# Side-chain swaps in a minibinder against a YqgF/RNase H-like protein

The starting design was a helical minibinder of 71 residues, set against a YqgF/RNase H-like domain-containing protein through its first and third helices.

Target sequence, possibly one domain of the protein: MIRVGIDCGVKTGFAVAEKGVLNRVETLTITKAMEEEKLLHAQDPDLVVRIEDARLRTWFGSADARQAKSGAGVREGVGSVKRDCSIWEQFCIEQGIKYELVHPAANMTKTKSDYFNRITGWIGRTSEHGRDAGMLVHGRLK

Starting design: SIEVAFEGVLEQLKRATSLREIRRYERQMRALARAQPNPRKRAFMFKVIGDAVEQMLYMNRVLEAQRRRRQ

Modelled complex:
Amino acid sequence: MIRVGIDCGVKTGFAVAEKGVLNRVETLTITKAMEEEKLLHAQDPDLVVRIEDARLRTWFGSADARQAKSGAGVREGVGSVKRDCSIWEQFCIEQGIKYELVHPAANMTKTKSDYFNRITGWIGRTSEHGRDAGMLVHGRLK
Amino acid sequence: SIEVAFEGVLEQLKRATSLREIRRYERQMRALARAQPNPRKRAFMFKVIGDAVEQMLYMNRVLEAQRRRRQ
């Protein structure tokens, strides 16, 4: 079964795993990532997308207090990513693509390239957004 | 609050270096989730626990296997 990891943002983390083994780890534009997801869904209608959803931090409330202290620029950036997450969810709904929303704290993010390669078996260079997306789907069988 | 404590333990889990630590933080998070009175939030907390612990257990197994191969 194919799993697709999405790290929301203008620079979108995009990763693909089959049976928990990564075969794609990329940073794409939002529109390119959506095109790739549609192509994969056409090949495997049972694929599941895992989306790191920044909106879920607000659900717990604690991160909002720290974000409020960071000023308008940070709030604007956080709002933009939250909007991207809602667009991704809506896209999956409209396309009939199975998806799961992942709390940001539940994902191992900002891993260094050498550590990521060691854990996942990936050979080659990766971007941070790609690695964050990869961690959403690596090793997950169900 | 329950949510703040839960997020704090979740951050500690991401730094765990042994199976014992992973299981200790799992128990702490599950206790907090059981104490959550809102059933929708409670269900979501249990899902977050499952996701995070599964990832950490897998990573720990990979790292342990690598250590054994090097002796």

Helix 1 lay beside target F60, S62 and A105. Helix 3 ran from the target's aromatic pair, W59 and F60, past its R50 and R140 to a largely nonpolar patch around M108 and I119. All structures and changes in binding described here were computed, and none was measured.

## Round 1: K47S

With K47S, the design scored level with the start, which remained the running best. The helix 3 lysine had only grazed target L101, and serine found no lasting partner. Binder E3, F6 and M45 lost their packing against target F60 at no apparent cost.

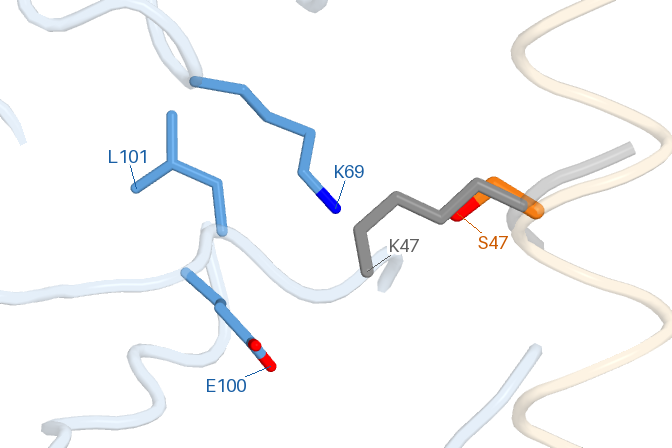
K47S near target K69, E100 and L101, with the old side chain gray, the new one orange and target residues blue. Only one of the repeated predictions is pictured each time, with dashes for its possible hydrogen bonds; the text counts only contacts that most of the models share.

## Round 2: F44L

F44L improved the modelled interface and was carried forward. On helix 3, phenylalanine had touched target L56, W59, F60 and H103, whereas leucine kept only W59 and F60. A smaller nonpolar side chain may fit more comfortably against these rings, although the contacts alone did not explain the gain.

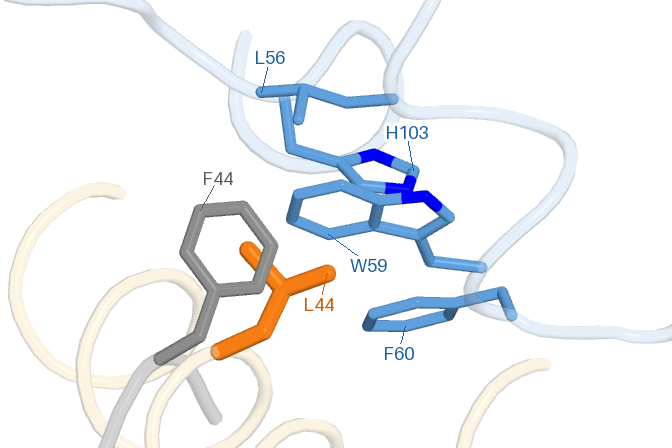
F44L among target L56, W59, F60 and H103.

## Round 3: E3D

E3D scored about the same as the running best and was set aside. Glutamate, near the beginning of helix 1, had rested on target F60. The shorter aspartate scarcely reached it, while binder E7 gained a hydrogen bond to target S62.

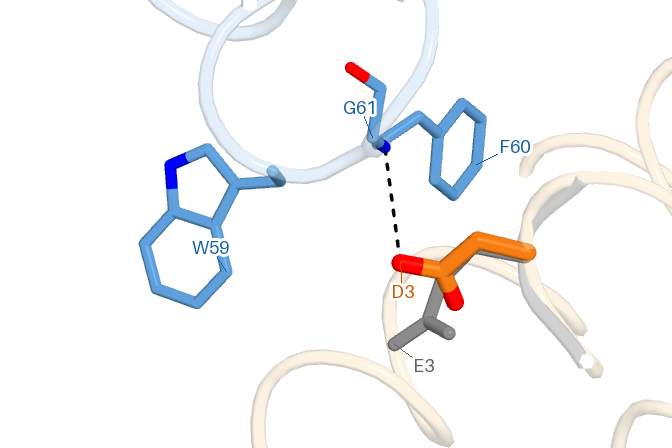
E3D beside target W59, F60 and G61.

## Round 4: E3D and E7F

Together, E3D and E7F scored above the running best, and both were kept. Both positions still touched target F60, but the new ring also reached target D64, H103 and A105, and binder V4 met target A63. Since E3D alone had been neutral, the gain probably came from phenylalanine's broader packing surface.

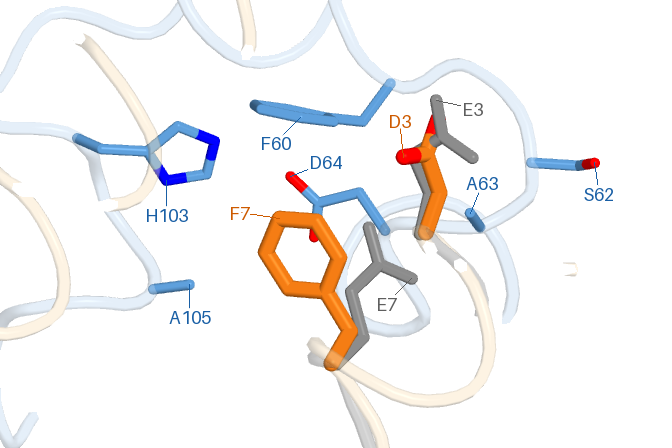
E7F and E3D with target F60, D64, H103 and A105.

## Round 5: M45A

The modelled interface deteriorated with M45A. Methionine had extended from helix 3 to lie against target F60, which alanine hardly touched. A lone methyl group was probably too short to cover that part of the ring.

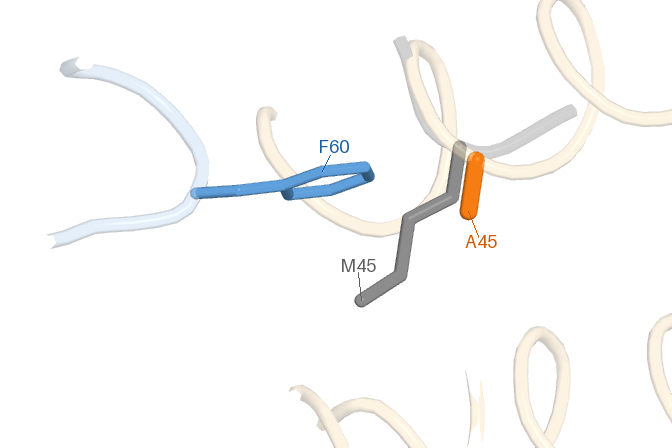
M45A next to target F60.

## Round 6: K41W and Q66W

Pairing K41W with Q66W on helix 3 scored far below the running best. Binder W41 gained a hydrogen bond to the backbone of target W59 but gave up lysine's contact with target F60. Binder W66 stayed against target R118 without glutamine's hydrogen bond to its backbone. Helix 1 also lost packing, and either bulky ring could have been responsible.

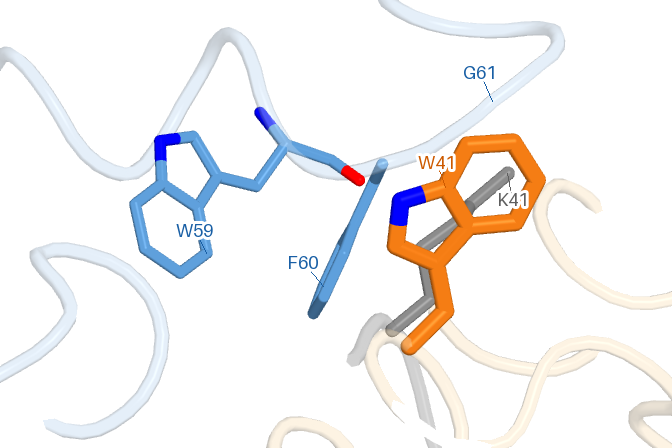
K41W beside target W59, F60 and G61.

## Round 7: F7R and Y58K

The design carrying F7R and Y58K scored far below the running best. Flexible, positive side chains replaced aromatic rings that had covered separate target patches, around F60 and at H138 and G139. The binder could not be placed reliably, leaving no new contacts to interpret.

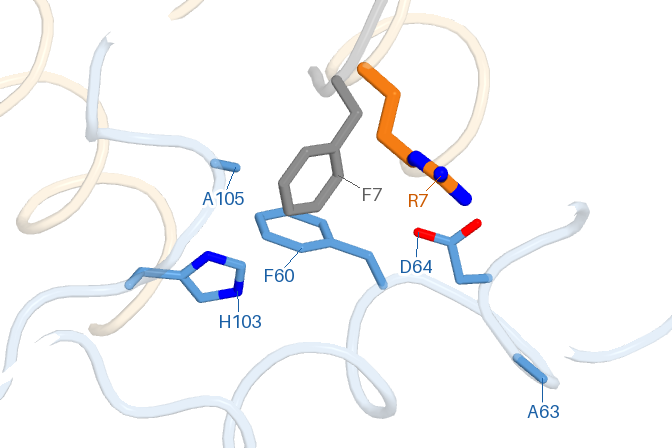
F7R with target F60, D64, H103 and A105.

## Round 8: K41L

K41L made the modelled interface deteriorate. Lysine had lain against both target W59 and F60, but leucine, like tryptophan before it, met only W59. Lysine's long, unbranched stem may span the two rings in a way that neither replacement could.

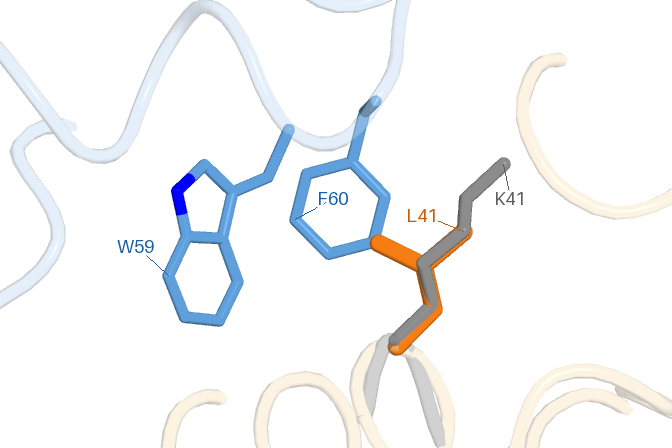
K41L with target W59 and F60.

## Round 9: D51Y and Q55M

Combining D51Y and Q55M, midway along helix 3, scored below the running best. Tyrosine traded aspartate's salt bridges with target R50 and R140 for packing and a hydrogen bond to the backbone of target L136. Methionine lay against target N107 and M108 but lost glutamine's hydrogen bonds to N107 and the backbones of target M108 and M135. The new contacts apparently did not repay these polar losses, though neither swap was tested alone.

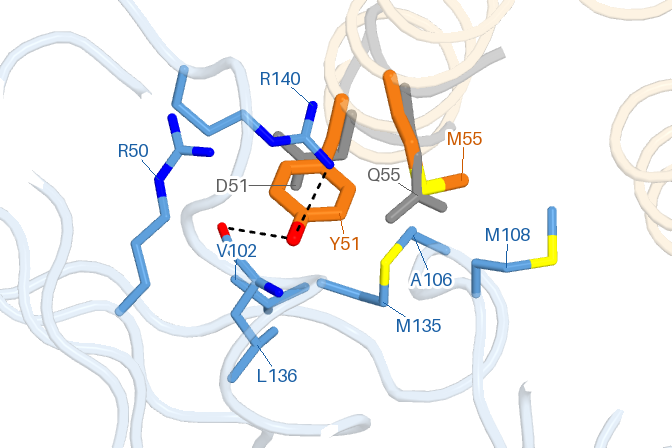
D51Y and Q55M amid target R50, M108, M135, L136 and R140.

## Round 10: F7R

On its own, F7R scored below the running best. Arginine merely brushed target F60 and left target D64, H103 and A105, consistent with this site preferring a nonpolar ring. The drop was smaller than in round 7, suggesting that Y58K had added harm there.

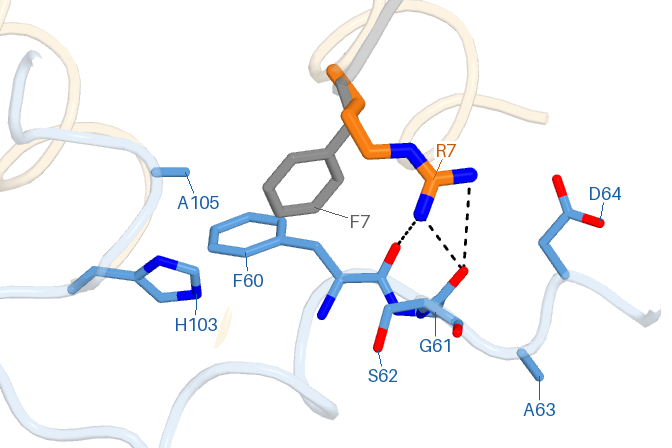
F7R near target F60, S62, D64, H103 and A105.

## Round 11: Y58I

Y58I improved the modelled interface greatly and became part of the running best. On helix 3, tyrosine had covered target H138 and G139, while isoleucine sat against G139 and R140. Binder F7 added packing with target Q67, and binder Q55 with target N107, although binder E54 lost its salt bridge to target R140. A compact nonpolar group on this loop may have let both helices settle better.

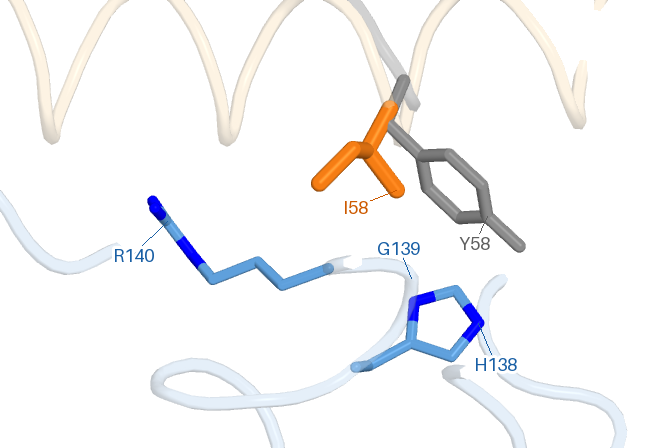
Y58I beside target H138, G139 and R140.

## Round 12: V4A

V4A scored level with the running best, so valine stayed. Alanine lost valine's contact with target A63, and binder F7 drew away from target A63 and Q67. These helix 1 contacts seemed to contribute little.

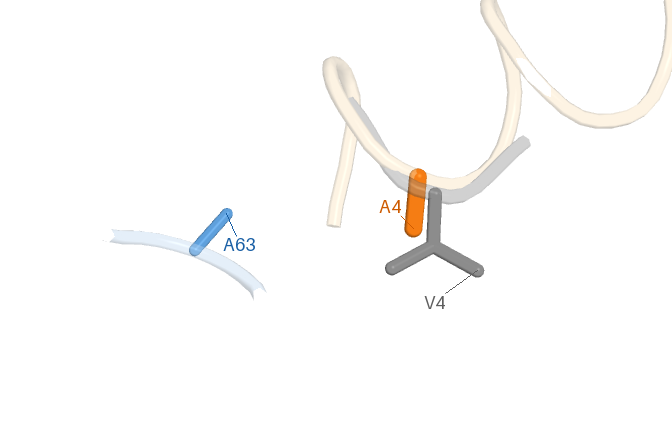
V4A next to target A63.

## Round 13: A52F

With A52F, the modelled interface deteriorated. Alanine had rested on target A106, and phenylalanine extended that contact to N107 and M108. However, binder K14 lost its hydrogen bond to the backbone of target A105, and binder F7 and L44 shed some packing. The larger helix 3 side chain may have wedged the surfaces apart.

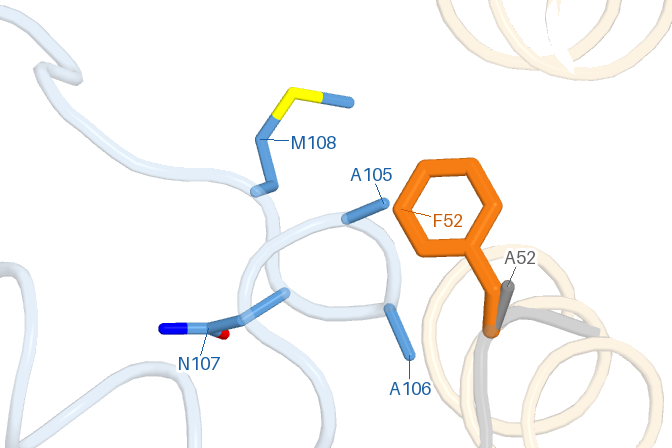
A52F with target A105, A106, N107 and M108.

## Round 14: F7D and E54Q

F7D with E54Q scored below the running best. Aspartate left the ring's broad patch for target G61 and S62, forming a hydrogen bond with the serine. Binder Q54 leaned on target R140 much as glutamate had. The contacts changed more at position 7, but the swaps' effects could not be separated.

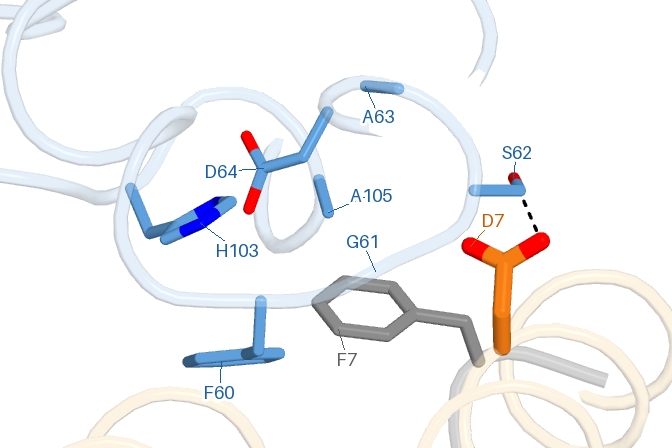
F7D near target F60, G61, S62 and H103.

## Round 15: K47S

Tried on the newer running best, K47S again scored about the same and was not kept. Serine removed both a hydrogen bond to the backbone of target L101 and a positive charge close to target R50. The lost bond and the relieved repulsion may have cancelled out.

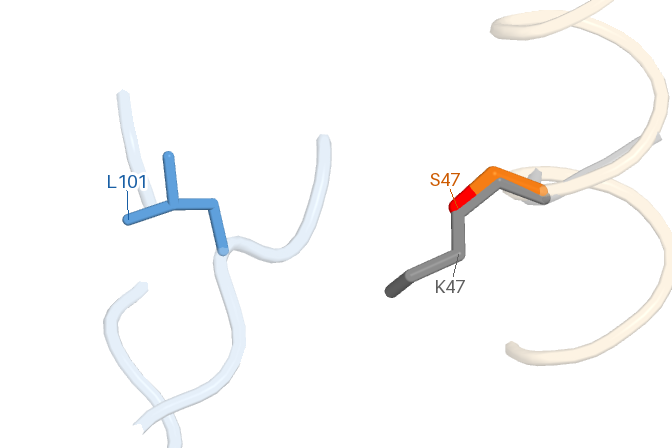
K47S beside target L101.

## Round 16: D3L and K14I

The modelled interface deteriorated under D3L and K14I. Leucine lost aspartate's contact with target F60. Isoleucine could not replace lysine's hydrogen bond to the backbone of target A105 and only skimmed target M108. Binder V4 and F7 also lost packing, suggesting that the pair loosened helix 1.

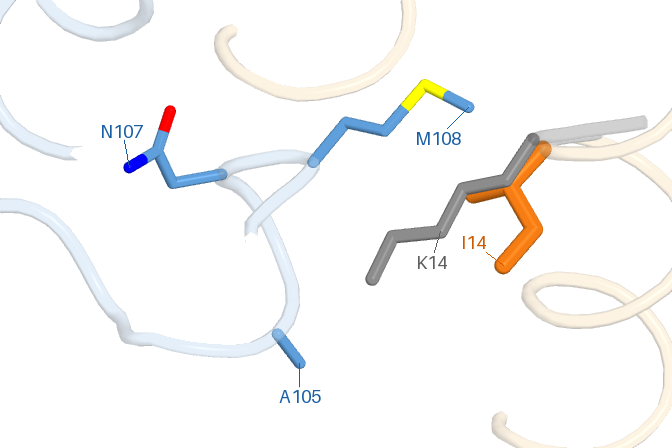
K14I with target A105, N107 and M108.

## Round 17: L63H

L63H scored on a par with the running best, and leucine was retained. Late in helix 3, histidine preserved leucine's contact with target I119 and added packing and a hydrogen bond with target Y115. Packing lost by binder Q55 and M59 may have offset those additions.

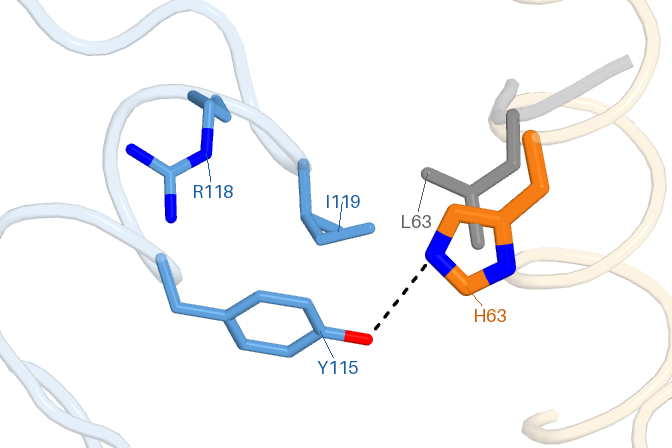
L63H among target Y115, R118 and I119.

## Round 18: E11D

E11D scored neither clearly above nor below the running best and was dropped. Glutamate on helix 1 had hardly reached target Q67, whereas aspartate formed a salt bridge with target R66. Meanwhile, binder D51 came near the similarly charged target E100, perhaps countering any benefit.

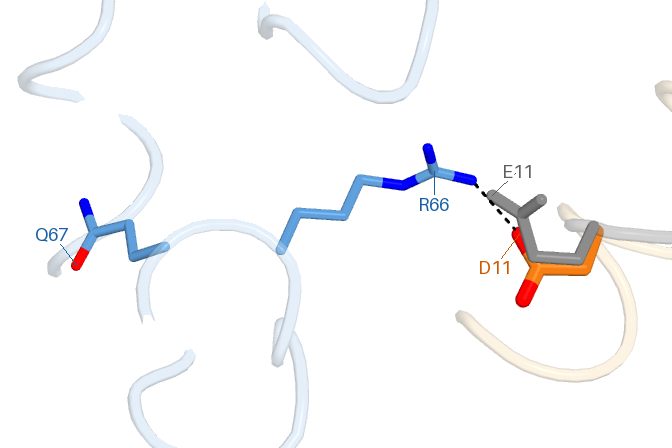
E11D beside target R66 and Q67.

## Round 19: F7Y and I58Q

F7Y and I58Q together made the modelled interface deteriorate sharply. Of phenylalanine's partners, tyrosine kept only target F60, while glutamine lay on target H138 and G139 instead of G139 and R140. Both swaps added polar groups that may be costly to bury, and their shares of the loss remained unknown.

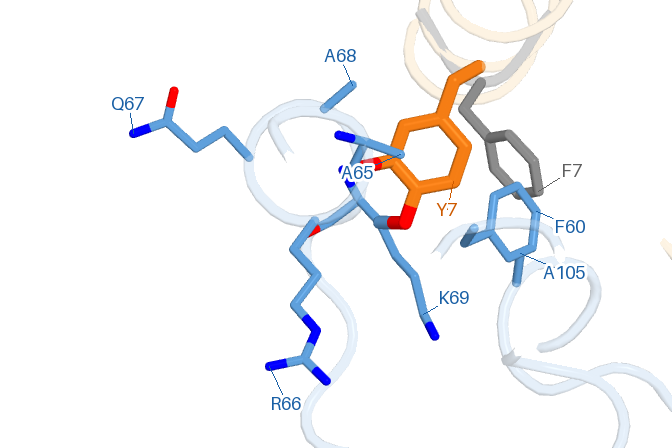
F7Y with target F60, R66, Q67 and A105.

## The resulting design and what the predictions favored

The overall best came from round 11. It carried E3D, E7F, F44L and Y58I, had a confidently predicted interface and scored far above the start.

Final design: SIDVAFFGVLEQLKRATSLREIRRYERQMRALARAQPNPRKRALMFKVIGDAVEQMLIMNRVLEAQRRRRQ

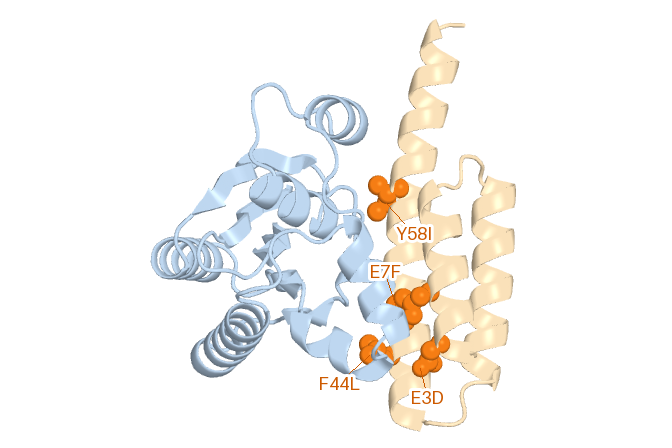
The whole final complex, with the target pale blue, the binder pale orange and side chains that differ from the start as orange spheres.

The predictions favored nonpolar side chains sized to their sites. Around target W59 and F60, that meant phenylalanine at binder position 7, leucine at 44 and methionine at 45, supported by the long stem of lysine at 41. Against target G139 and R140, it meant isoleucine at 58, and against target A106, a small alanine at 52. Paired swaps also supported, less directly, keeping the polar contacts of binder K14, D51, Q55 and Q66.

The predictions disfavored charge at binder position 7, a short side chain at 45, a bulky ring at 52 and, tentatively, lysine or glutamine at 58. Positions 4, 11, 47 and 63 tolerated the swaps tried, and an added hydrogen bond or salt bridge did not by itself ensure better predicted binding.